# A nanobody against a DUF2007 domain-containing protein

Target, from Sphingomonadales: MALVEVARFHSDIEADLARAWLAAEGVDSVLFDTGMSWVGAAIPVRLMVDEADEDEARRLLSRDRGEWA

Starting nanobody (VHH): QVQLQESGGGLVQAGGSLRLSCAASGSTSSIDLYGWYRQAPGKEREQVAGIWRKDATYYADSVKGRFTISRDNDTVYLQMNSLKPEDTAVYYCAAHDYSGYFFGGRKIYWGQGTQVTVSS

This is the structural model for those sequences.
């Protein structure tokens, strides 16, 4: 199965919250590029899911960011 | 703590193949993401491939279809086929420890690297 990127963050805190949100909704995920301080670059943290979960993950992340009013 | 030992690098002609190995030892029970990175002279280190759990994989576009990452327990492999001179780099194995869900509980372990040189 392939891992696909569903979001990027420039903050490890935001990445952790997004991953925790997906986990609370039953979607497993993994963070790429967290803790890359030894390379000295400001590389974005990538939130990755199994491709089978891509659509659900994207929907959940969109809801979290924009549907409360 | 986790220690990583890479092997399998060397000199190969363009179009050839190499298989890299990475043996992980120590406190590996919490490691579920392994990766291969590479760094060519004068360039930034880049991710080449990753494997999450048993068989969820990622590949950089530059190596898709030529490289295959796989895992057998605590040993991770990178099969490199159809090698090109631009694949010349030091290749590093990485293990990601996500046992803590908060900052300070995550750690990346790195091997010392193995040189791959692809001659034209």
């Amino acid at each position: 199965m392939a891992l696909v990127e569903v979001a990027r963050f420039h903050s490890d805190i935001e990445a952790d919250l997004a991953r925790a949100w997906l986990a609370a909704e039953g979607v497993d995920s993994v963070l790429f590029d967290t803790g890359m301080s030894w390379v000295g670059a400001a590389i974005p943290v990538r939130l990755m899911v199994d491709e089978a979960d891509e659509d659900e993950a994207r929907r959940l992340l969109s809801r979290d960011r924009g549907e409360w009013a | 703590q986790v220690q990583l030992q890479e092997s399998g690098g060397g000199l190969v002609q363009a179009g050839g193949s190499l298989r890299l190995s990475c043996a992980a030892s120590g406190s590996t029970s919490s490691i579920d993401l392994y990766g291969w990175y590479r760094q060519a002279p004068g360039k930034e280190r880049e991710q080449v491939a990753g494997i999450w759990r048993k068989d969820a994989t990622y590949y950089a576009d530059s190596v898709k279809g030529r490289f295959t990452i796989s895992r057998d327990n605590d040993t991770v492999y990178l099969q490199m086929n159809s090698l090109k001179p631009e694949d010349t780099a030091v290749y590093y194995c990485a293990a990601h420890d996500y046992s803590g869900y908060f900052f300070g509980g995550r750690k990346i372990y790195w091997g010392q690297g193995t040189q791959v040189t692809v001659s034209s």

The site spanned the target's strand residues Met1, Leu3, Val30 to Phe32, Arg46 and Met48, loop residues including Asp28 and Thr34, and helical patches around Asp16 and Met36. The nanobody's CDR2 lay against the strands, while CDR3 reached toward the helices.

All structures and binding outcomes here came from computation, not measurement. Numbering is sequential along each chain, not by an antibody scheme. Every edit was to the binder, and each trial began from the running best.

## CDR2 and the target's strands

Trial 1 combined W52Y and Y58L. Trp52 had rested on the target's Leu3, Asp28, Ser29 and Val30, while Tyr58 touched Phe32 and Met48 and hydrogen-bonded to Arg46. The variant was predicted to bind more weakly than the starting design. It could not be placed reliably, perhaps because both smaller side chains covered less of the strands.

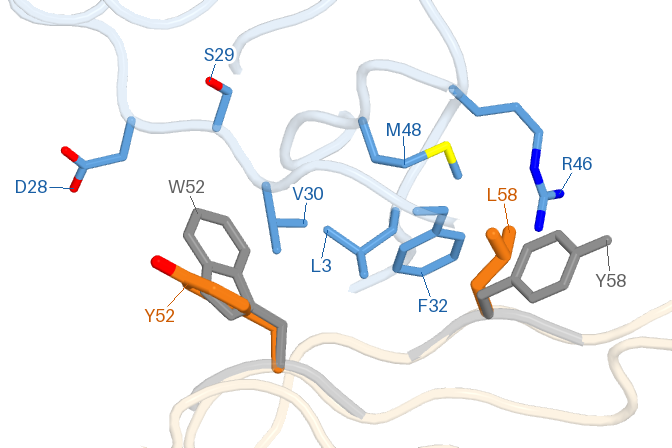
W52Y and Y58L overlaid on the earlier pose, with old side chains gray, new ones orange and target residues, including Leu3, Val30 and Phe32, blue. Dashes in these pictures mark polar contacts in a single prediction; the discussion ignores those that don't recur across predictions.

Trial 2 made R53E, replacing an arginine that formed a salt bridge with the target's Asp28. The edit was predicted to make the binder less potent. No dependable pose emerged, plausibly because like charges would now face each other.

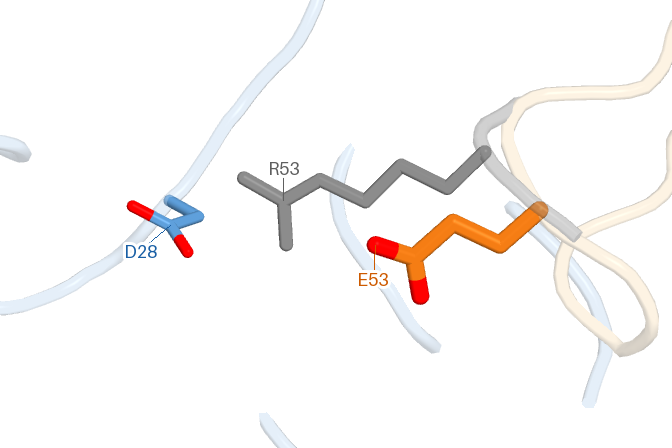
R53E overlaid on the earlier pose, beside the target's Asp28.

Trial 3 joined W52Y and Y58E with Y98N in CDR3, where Tyr98 had touched the target's Val30, Leu31 and Thr34 and hydrogen-bonded to Leu31's backbone. The modelled association was weaker than in the running best. Its geometry was uncertain, and any of these losses of aromatic surface could have contributed.

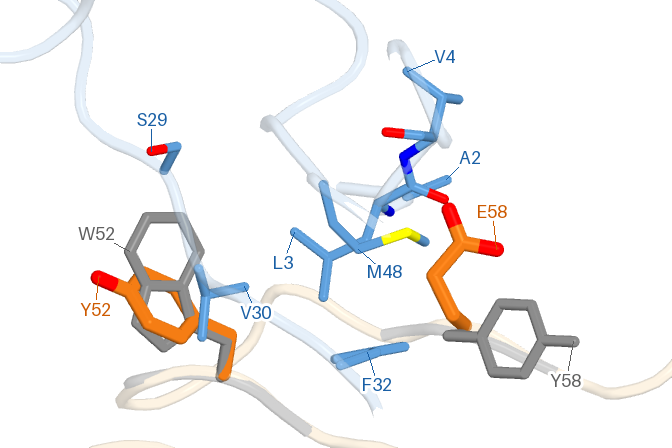
Y58E and W52Y overlaid on the earlier pose, near the target's Leu3, Val30, Phe32 and Met48.

Trial 4 made Y58W alone, changing the ring that met the target's Phe32, Arg46 and Met48. Predicted affinity rose, and this became the running best. Trp58 gave up the hydrogen bond but lay against the same residues, and the binder's Ile108 gained contact with the target's Met36. Broad packing apparently mattered more here than the hydroxyl.

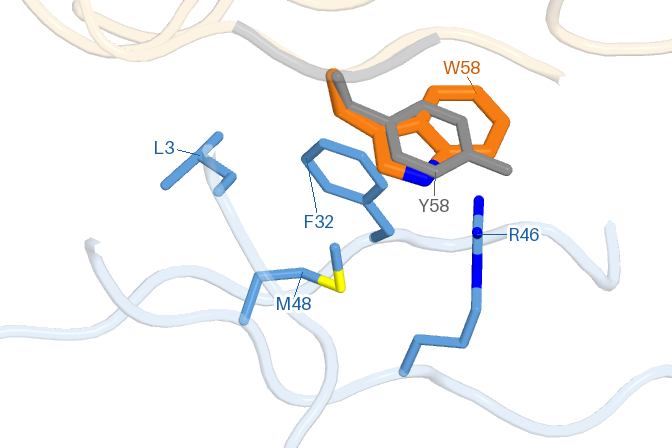
Y58W with the target's Leu3, Phe32, Arg46 and Met48.

## Acidic patches and the surface around Phe32

Trial 5 paired R53T with R106Q. Arg53 had formed its salt bridge with the target's Asp28, and Arg106 had paired with Asp12 and Asp16. Incorporating both was predicted to reduce affinity sharply. The pose became unreliable, possibly from lost charge pairing, though neither edit could be singled out.

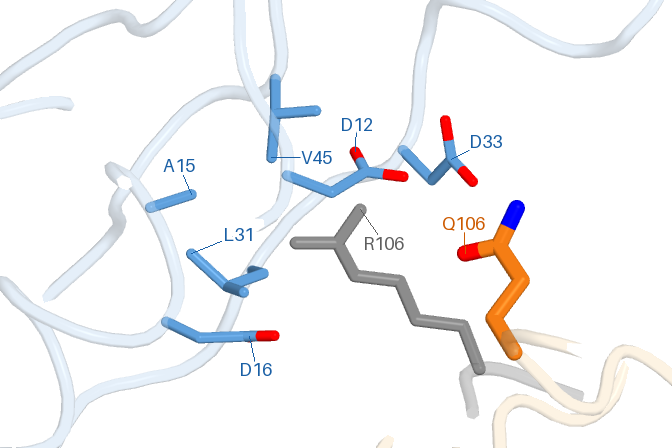
R106Q overlaid on the earlier pose, near the target's Asp12 and Asp16.

Trial 6 combined L33V in CDR1 with R106D. Leu33 had touched the target's Val30 and Phe32, and Arg106 still held its salt bridges. This binder was predicted to bind more strongly, and both edits were carried forward. Val33 touched only Phe32, and Asp106 made no lasting contact. Elsewhere, the binder's Tyr37 and His96 gained hydrogen bonds to the target's Asp33 and Thr34, respectively, and Trp58 reached Leu3. A small resettling may explain the gain. Arg106 was dispensable here, making Arg53 the likelier loss in trial 5.

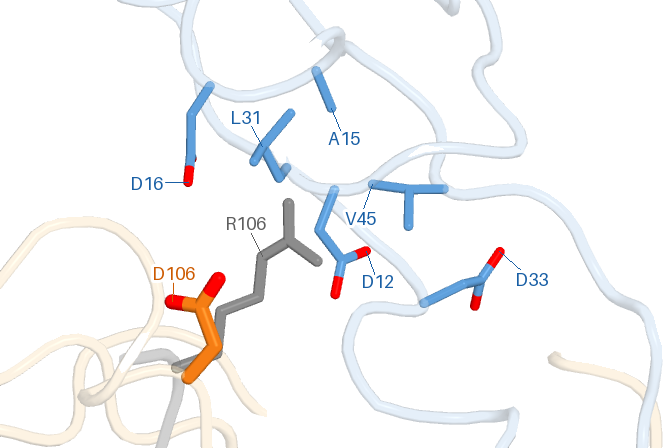
R106D near the target's Asp12, Asp16 and Leu31.

Trial 7 made W58Y, H96Y and Y98L. Trp58 had covered the target's Leu3, Arg46 and Met48, His96 had touched Asp33 and hydrogen-bonded to Thr34, and Tyr98 had bonded to Leu31's backbone. The edits were predicted to lower potency. Tyr58 regained the Arg46 bond but missed Leu3, Tyr96 bonded to the backbone of the target's Asp33 instead of Thr34, and Leu98 had no stable partner. The new contacts apparently did not repay those lost.

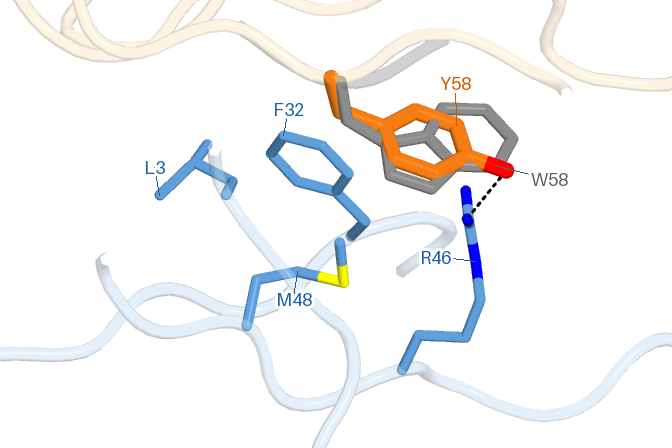
W58Y with the target's Leu3, Phe32, Arg46 and Met48.

Trial 8 combined W52Y, W58Y and I108V. The tryptophans had flanked the target's Leu3, and Ile108 had rested on Gly35. Predicted binding was far weaker than in the running best, with no trustworthy pose. Since Tyr58 had allowed a pose before, suspicion fell more on W52Y, although it was not isolated.

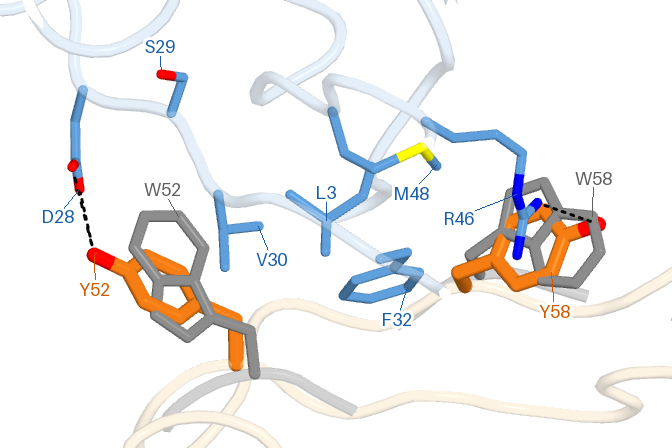
W58Y and W52Y with the target's Leu3, Val30, Phe32 and Met48.

Trial 9 made G50S, T57V and F103Q. Gly50 had grazed the target's Phe32, Thr57 had made backbone hydrogen bonds with Met1 and Leu3, and Phe103 had lain on Asp12, Ile13 and Asp16. Computed affinity fell. Ser50 pressed against Phe32 and Val57 kept the backbone bonds, but Gln103 lost hold of the helix and Trp58 left Leu3. Those losses may have outweighed the new contacts of the binder's Tyr101 with Asp16 and Thr34.

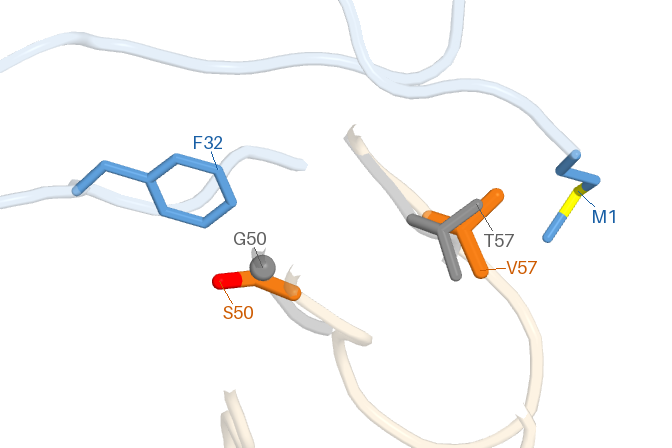
T57V and G50S with the target's Met1 and Phe32.

## The target's N-terminus and the Leu31–Thr34 stretch

Trial 10 combined W52L, A56L and H96S. Trp52 had spanned the target's Leu3 and Asp28 to Val30, Ala56 had touched Met1 and Leu3, and His96 had bonded to Thr34. The set was predicted to cut affinity greatly. No reliable complex formed in the model, so lost ring contacts could not be separated from possible crowding at position 56.

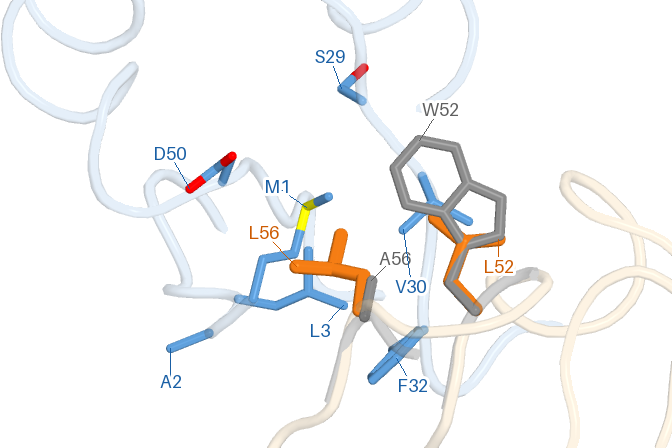
W52L and A56L overlaid on the earlier pose, near the target's Met1, Leu3 and Val30.

Trial 11 made G50A, I51R and Y98F. Gly50 and Ile51 had only brushed the target's Phe32, while Tyr98 bonded to Leu31's backbone. The variant was predicted to bind much more weakly and had no settled pose. Phenylalanine lacks tyrosine's hydroxyl, but arginine at 51, usually an inward-facing position, might also have disturbed CDR2.

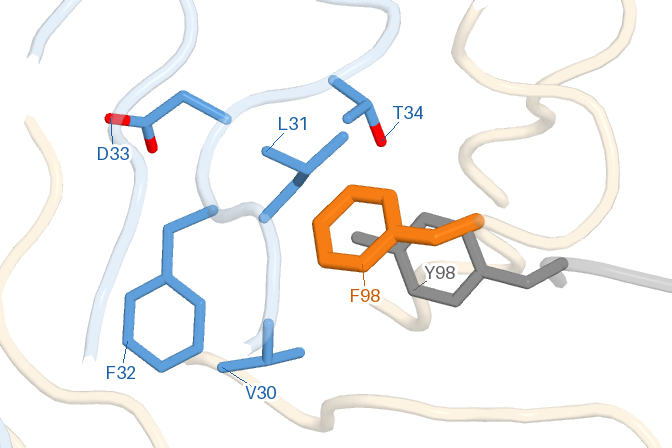
Y98F overlaid on the earlier pose, beside the target's Val30 to Thr34.

Trial 12 joined W58I, F103K and D106L. Trp58 had covered the target's Leu3, Arg46 and Met48, Phe103 had lain along the Asp12–Asp16 helix, and Asp106 had no regular partner. The edits were predicted to leave the binder far less potent. Its placement was uncertain, perhaps because rings on both the strands and the helix were removed together.

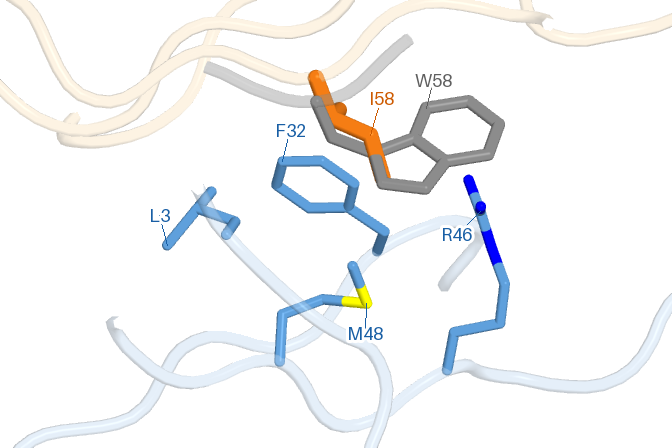
W58I with the target's Leu3, Phe32, Arg46 and Met48.

Trial 13 made A56G, H96Q and Y101V. Ala56 had touched the target's Met1 and Leu3, His96 had met Asp33 and Thr34, and Tyr101 had no persistent contact. The modelled association was stronger, and this became the running best. Gly56 only skimmed the target, while Gln96 kept the Thr34 hydrogen bond and added bonds to the backbone of Leu31 and Asp33. The binder's Val101 reached Asp16, and Asp106 touched Thr34. Glutamine's flexible amide plausibly suited the exposed backbone, though its share of the gain was not isolated.

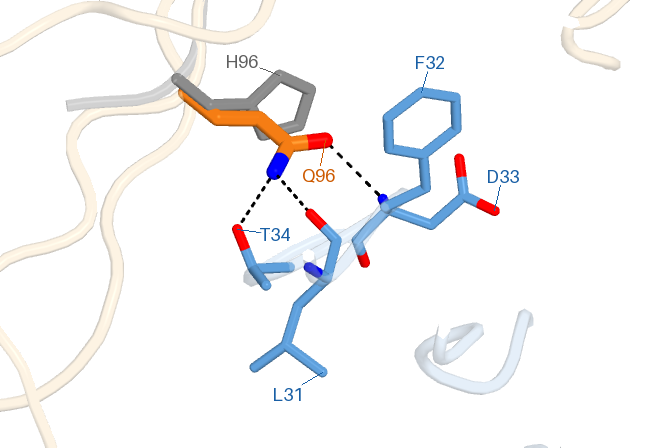
H96Q with the target's Leu31, Phe32, Asp33 and Thr34.

Trial 14 paired W52H with F102S. Trp52 still covered the target's Leu3 and Asp28 to Val30, whereas Phe102 had no consistent contact. Predicted affinity dropped steeply, and no credible pose remained. The smaller, more polar ring at 52 seemed the likelier cause.

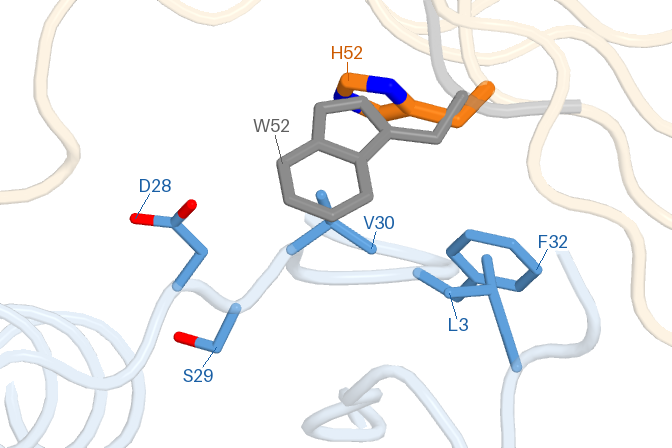
W52H with the target's Leu3, Asp28, Ser29 and Val30.

Trial 15 made G50N and G56K, replacing glycines that lightly touched the target's Phe32 and its Met1 and Leu3, respectively. The pair was predicted to reduce affinity. Asn50 met Phe32 and hydrogen-bonded to Arg46, while Lys56 touched Leu3 and formed a salt bridge with the target's Asp50. However, the binder's Gln47 switched its bond from Arg46 to the target's Asp33, Trp58 lost Leu3, and Tyr98 lost a bond to Arg19. The added bulk may have displaced more useful contacts.

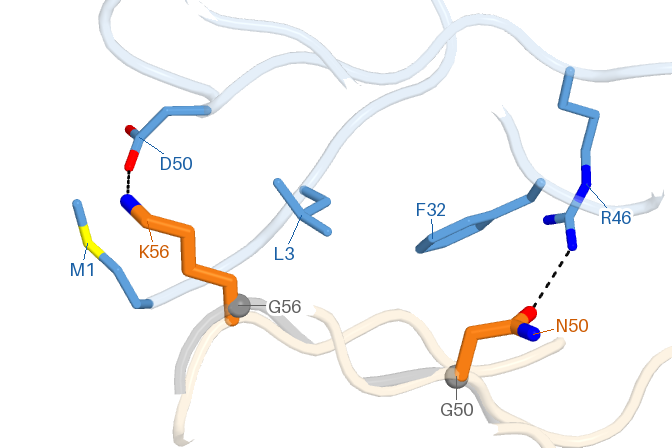
G56K and G50N with the target's Leu3, Phe32, Arg46 and Asp50.

## CDR3 near Gly35, and the rims of the site

Trial 16 combined D55H, F102S and I108A. Asp55 had made a backbone hydrogen bond with the target's Met1, Phe102 had no fixed partner, and Ile108 had rested on Gly35. The variant was predicted to bind more weakly. His55 kept the backbone bond, Ser102 grazed Asp16 and Arg19, and Ala108 scarcely reached Thr34 and Gly35. Thinner packing at 108 was one possible cause.

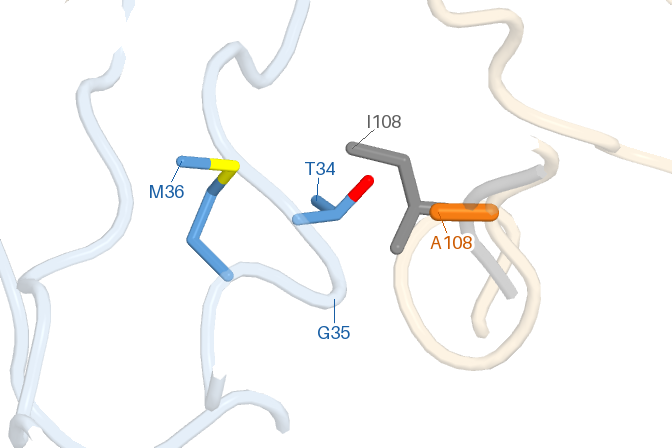
I108A with the target's Thr34, Gly35 and Met36.

Trial 17 made V101Y, F102S and I108D. Val101 had touched the target's Asp16, Phe102 remained unengaged, and Ile108 lay on Gly35. The edits were predicted to increase potency and were carried forward. Neither Tyr101 nor Ser102 held a steady contact, but Asp108 sat against Thr34 and Gly35 and hydrogen-bonded to Thr34. The binder's Gln96 and Phe103 gained packing on Thr34 and Asp12, respectively, while Tyr98 left Arg19 and stopped packing against Leu31. A carboxylate suited to Thr34's polar groups may have helped, though it was not tested alone.

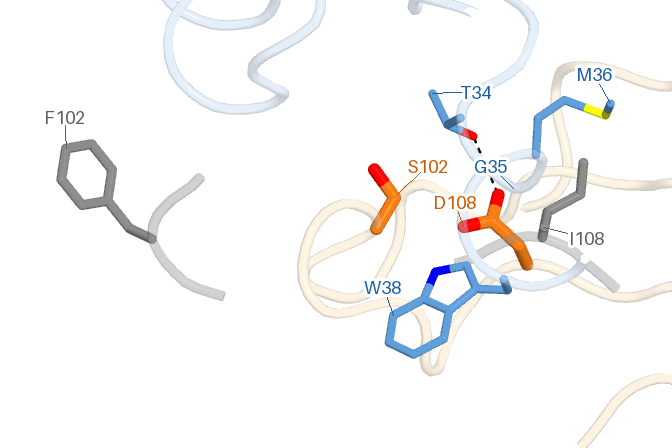
I108D and F102S with the target's Thr34, Gly35, Met36 and Trp38.

Trial 18 made W52H alone, at a tryptophan that now also touched the target's Met1. The computed association was far weaker than in the running best, with no reliable pose. This isolated position 52 and suggested that histidine could not replace the indole's broad nonpolar face.

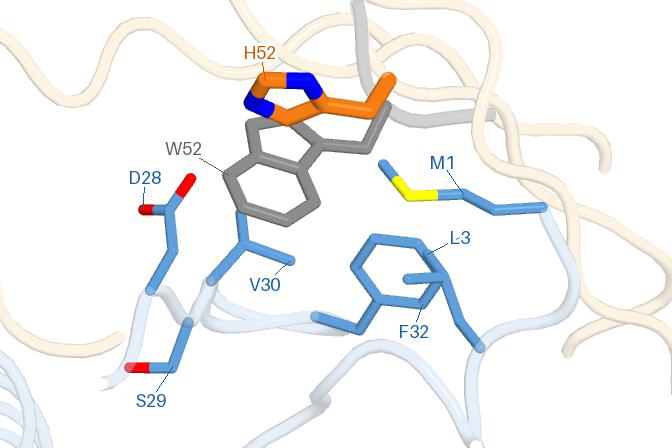
W52H overlaid on the earlier pose, near the target's Met1, Leu3 and Asp28 to Val30.

Trial 19 made Q96T. Gln96 had hydrogen-bonded to the target's Thr34 and to Leu31's backbone. Predicted affinity stayed about level, and the running best was retained. Thr96 kept only the Thr34 bond, while the binder's Tyr98 regained contact with Arg19 and Leu31, perhaps compensating.

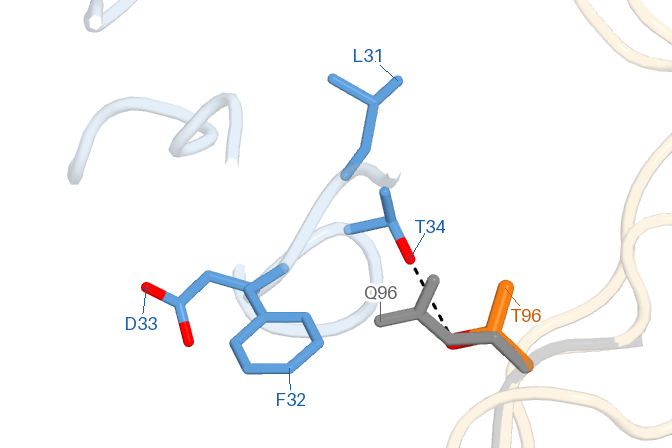
Q96T with the target's Leu31, Phe32, Asp33 and Thr34.

## What the target wants from a binder

The best design came from trial 17 and carried L33V, A56G, Y58W, H96Q, F102S, R106D and I108D. It was predicted to bind far more strongly than the start, through a confidently modelled interface.

Final sequence: QVQLQESGGGLVQAGGSLRLSCAASGSTSSIDVYGWYRQAPGKEREQVAGIWRKDGTWYADSVKGRFTISRDNDTVYLQMNSLKPEDTAVYYCAAQDYSGYSFGGDKDYWGQGTQVTVSS

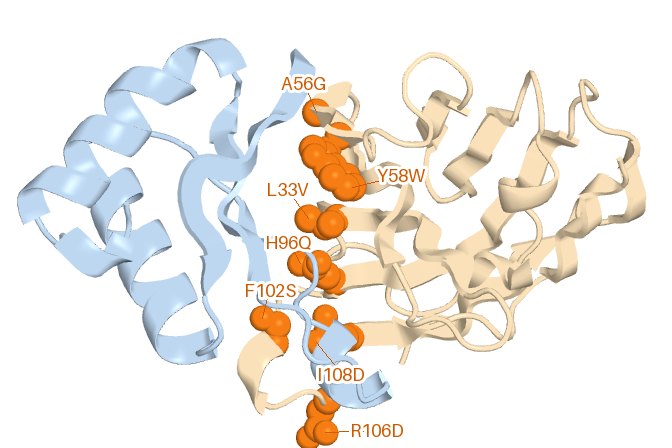
The final complex, with the target pale blue, the binder pale orange and side chains that differ from the start as orange spheres.

The predictions favored tryptophans at binder positions 52 and 58, covering the target's strands on either side of Leu3, and Arg53 opposite Asp28. Every variant that replaced Trp52 or Arg53 lost a reliable pose. Binder residues 55 and 57 held the target's N-terminus through backbone bonds that survived side-chain changes.

Around the target's Thr34, the predictions favored hydrogen-bonding side chains: glutamine or threonine at binder position 96 and, less certainly, aspartate at 108. Combined edits also supported keeping Tyr98 and keeping Phe103 against the Asp12–Asp16 helix. The framework's Tyr37 and Gln47 bonded to the target's Asp33 and Arg46, while Arg45 and Trp110 covered Met36 and Val39.

The predictions argued against smaller side chains at binder position 52, negative charge facing Asp28 and, more tentatively, added bulk at binder positions 50 and 56. Salt bridges alone were a poor guide, since one variant gained one and fell in predicted affinity, while another gave up those of Arg106 and rose.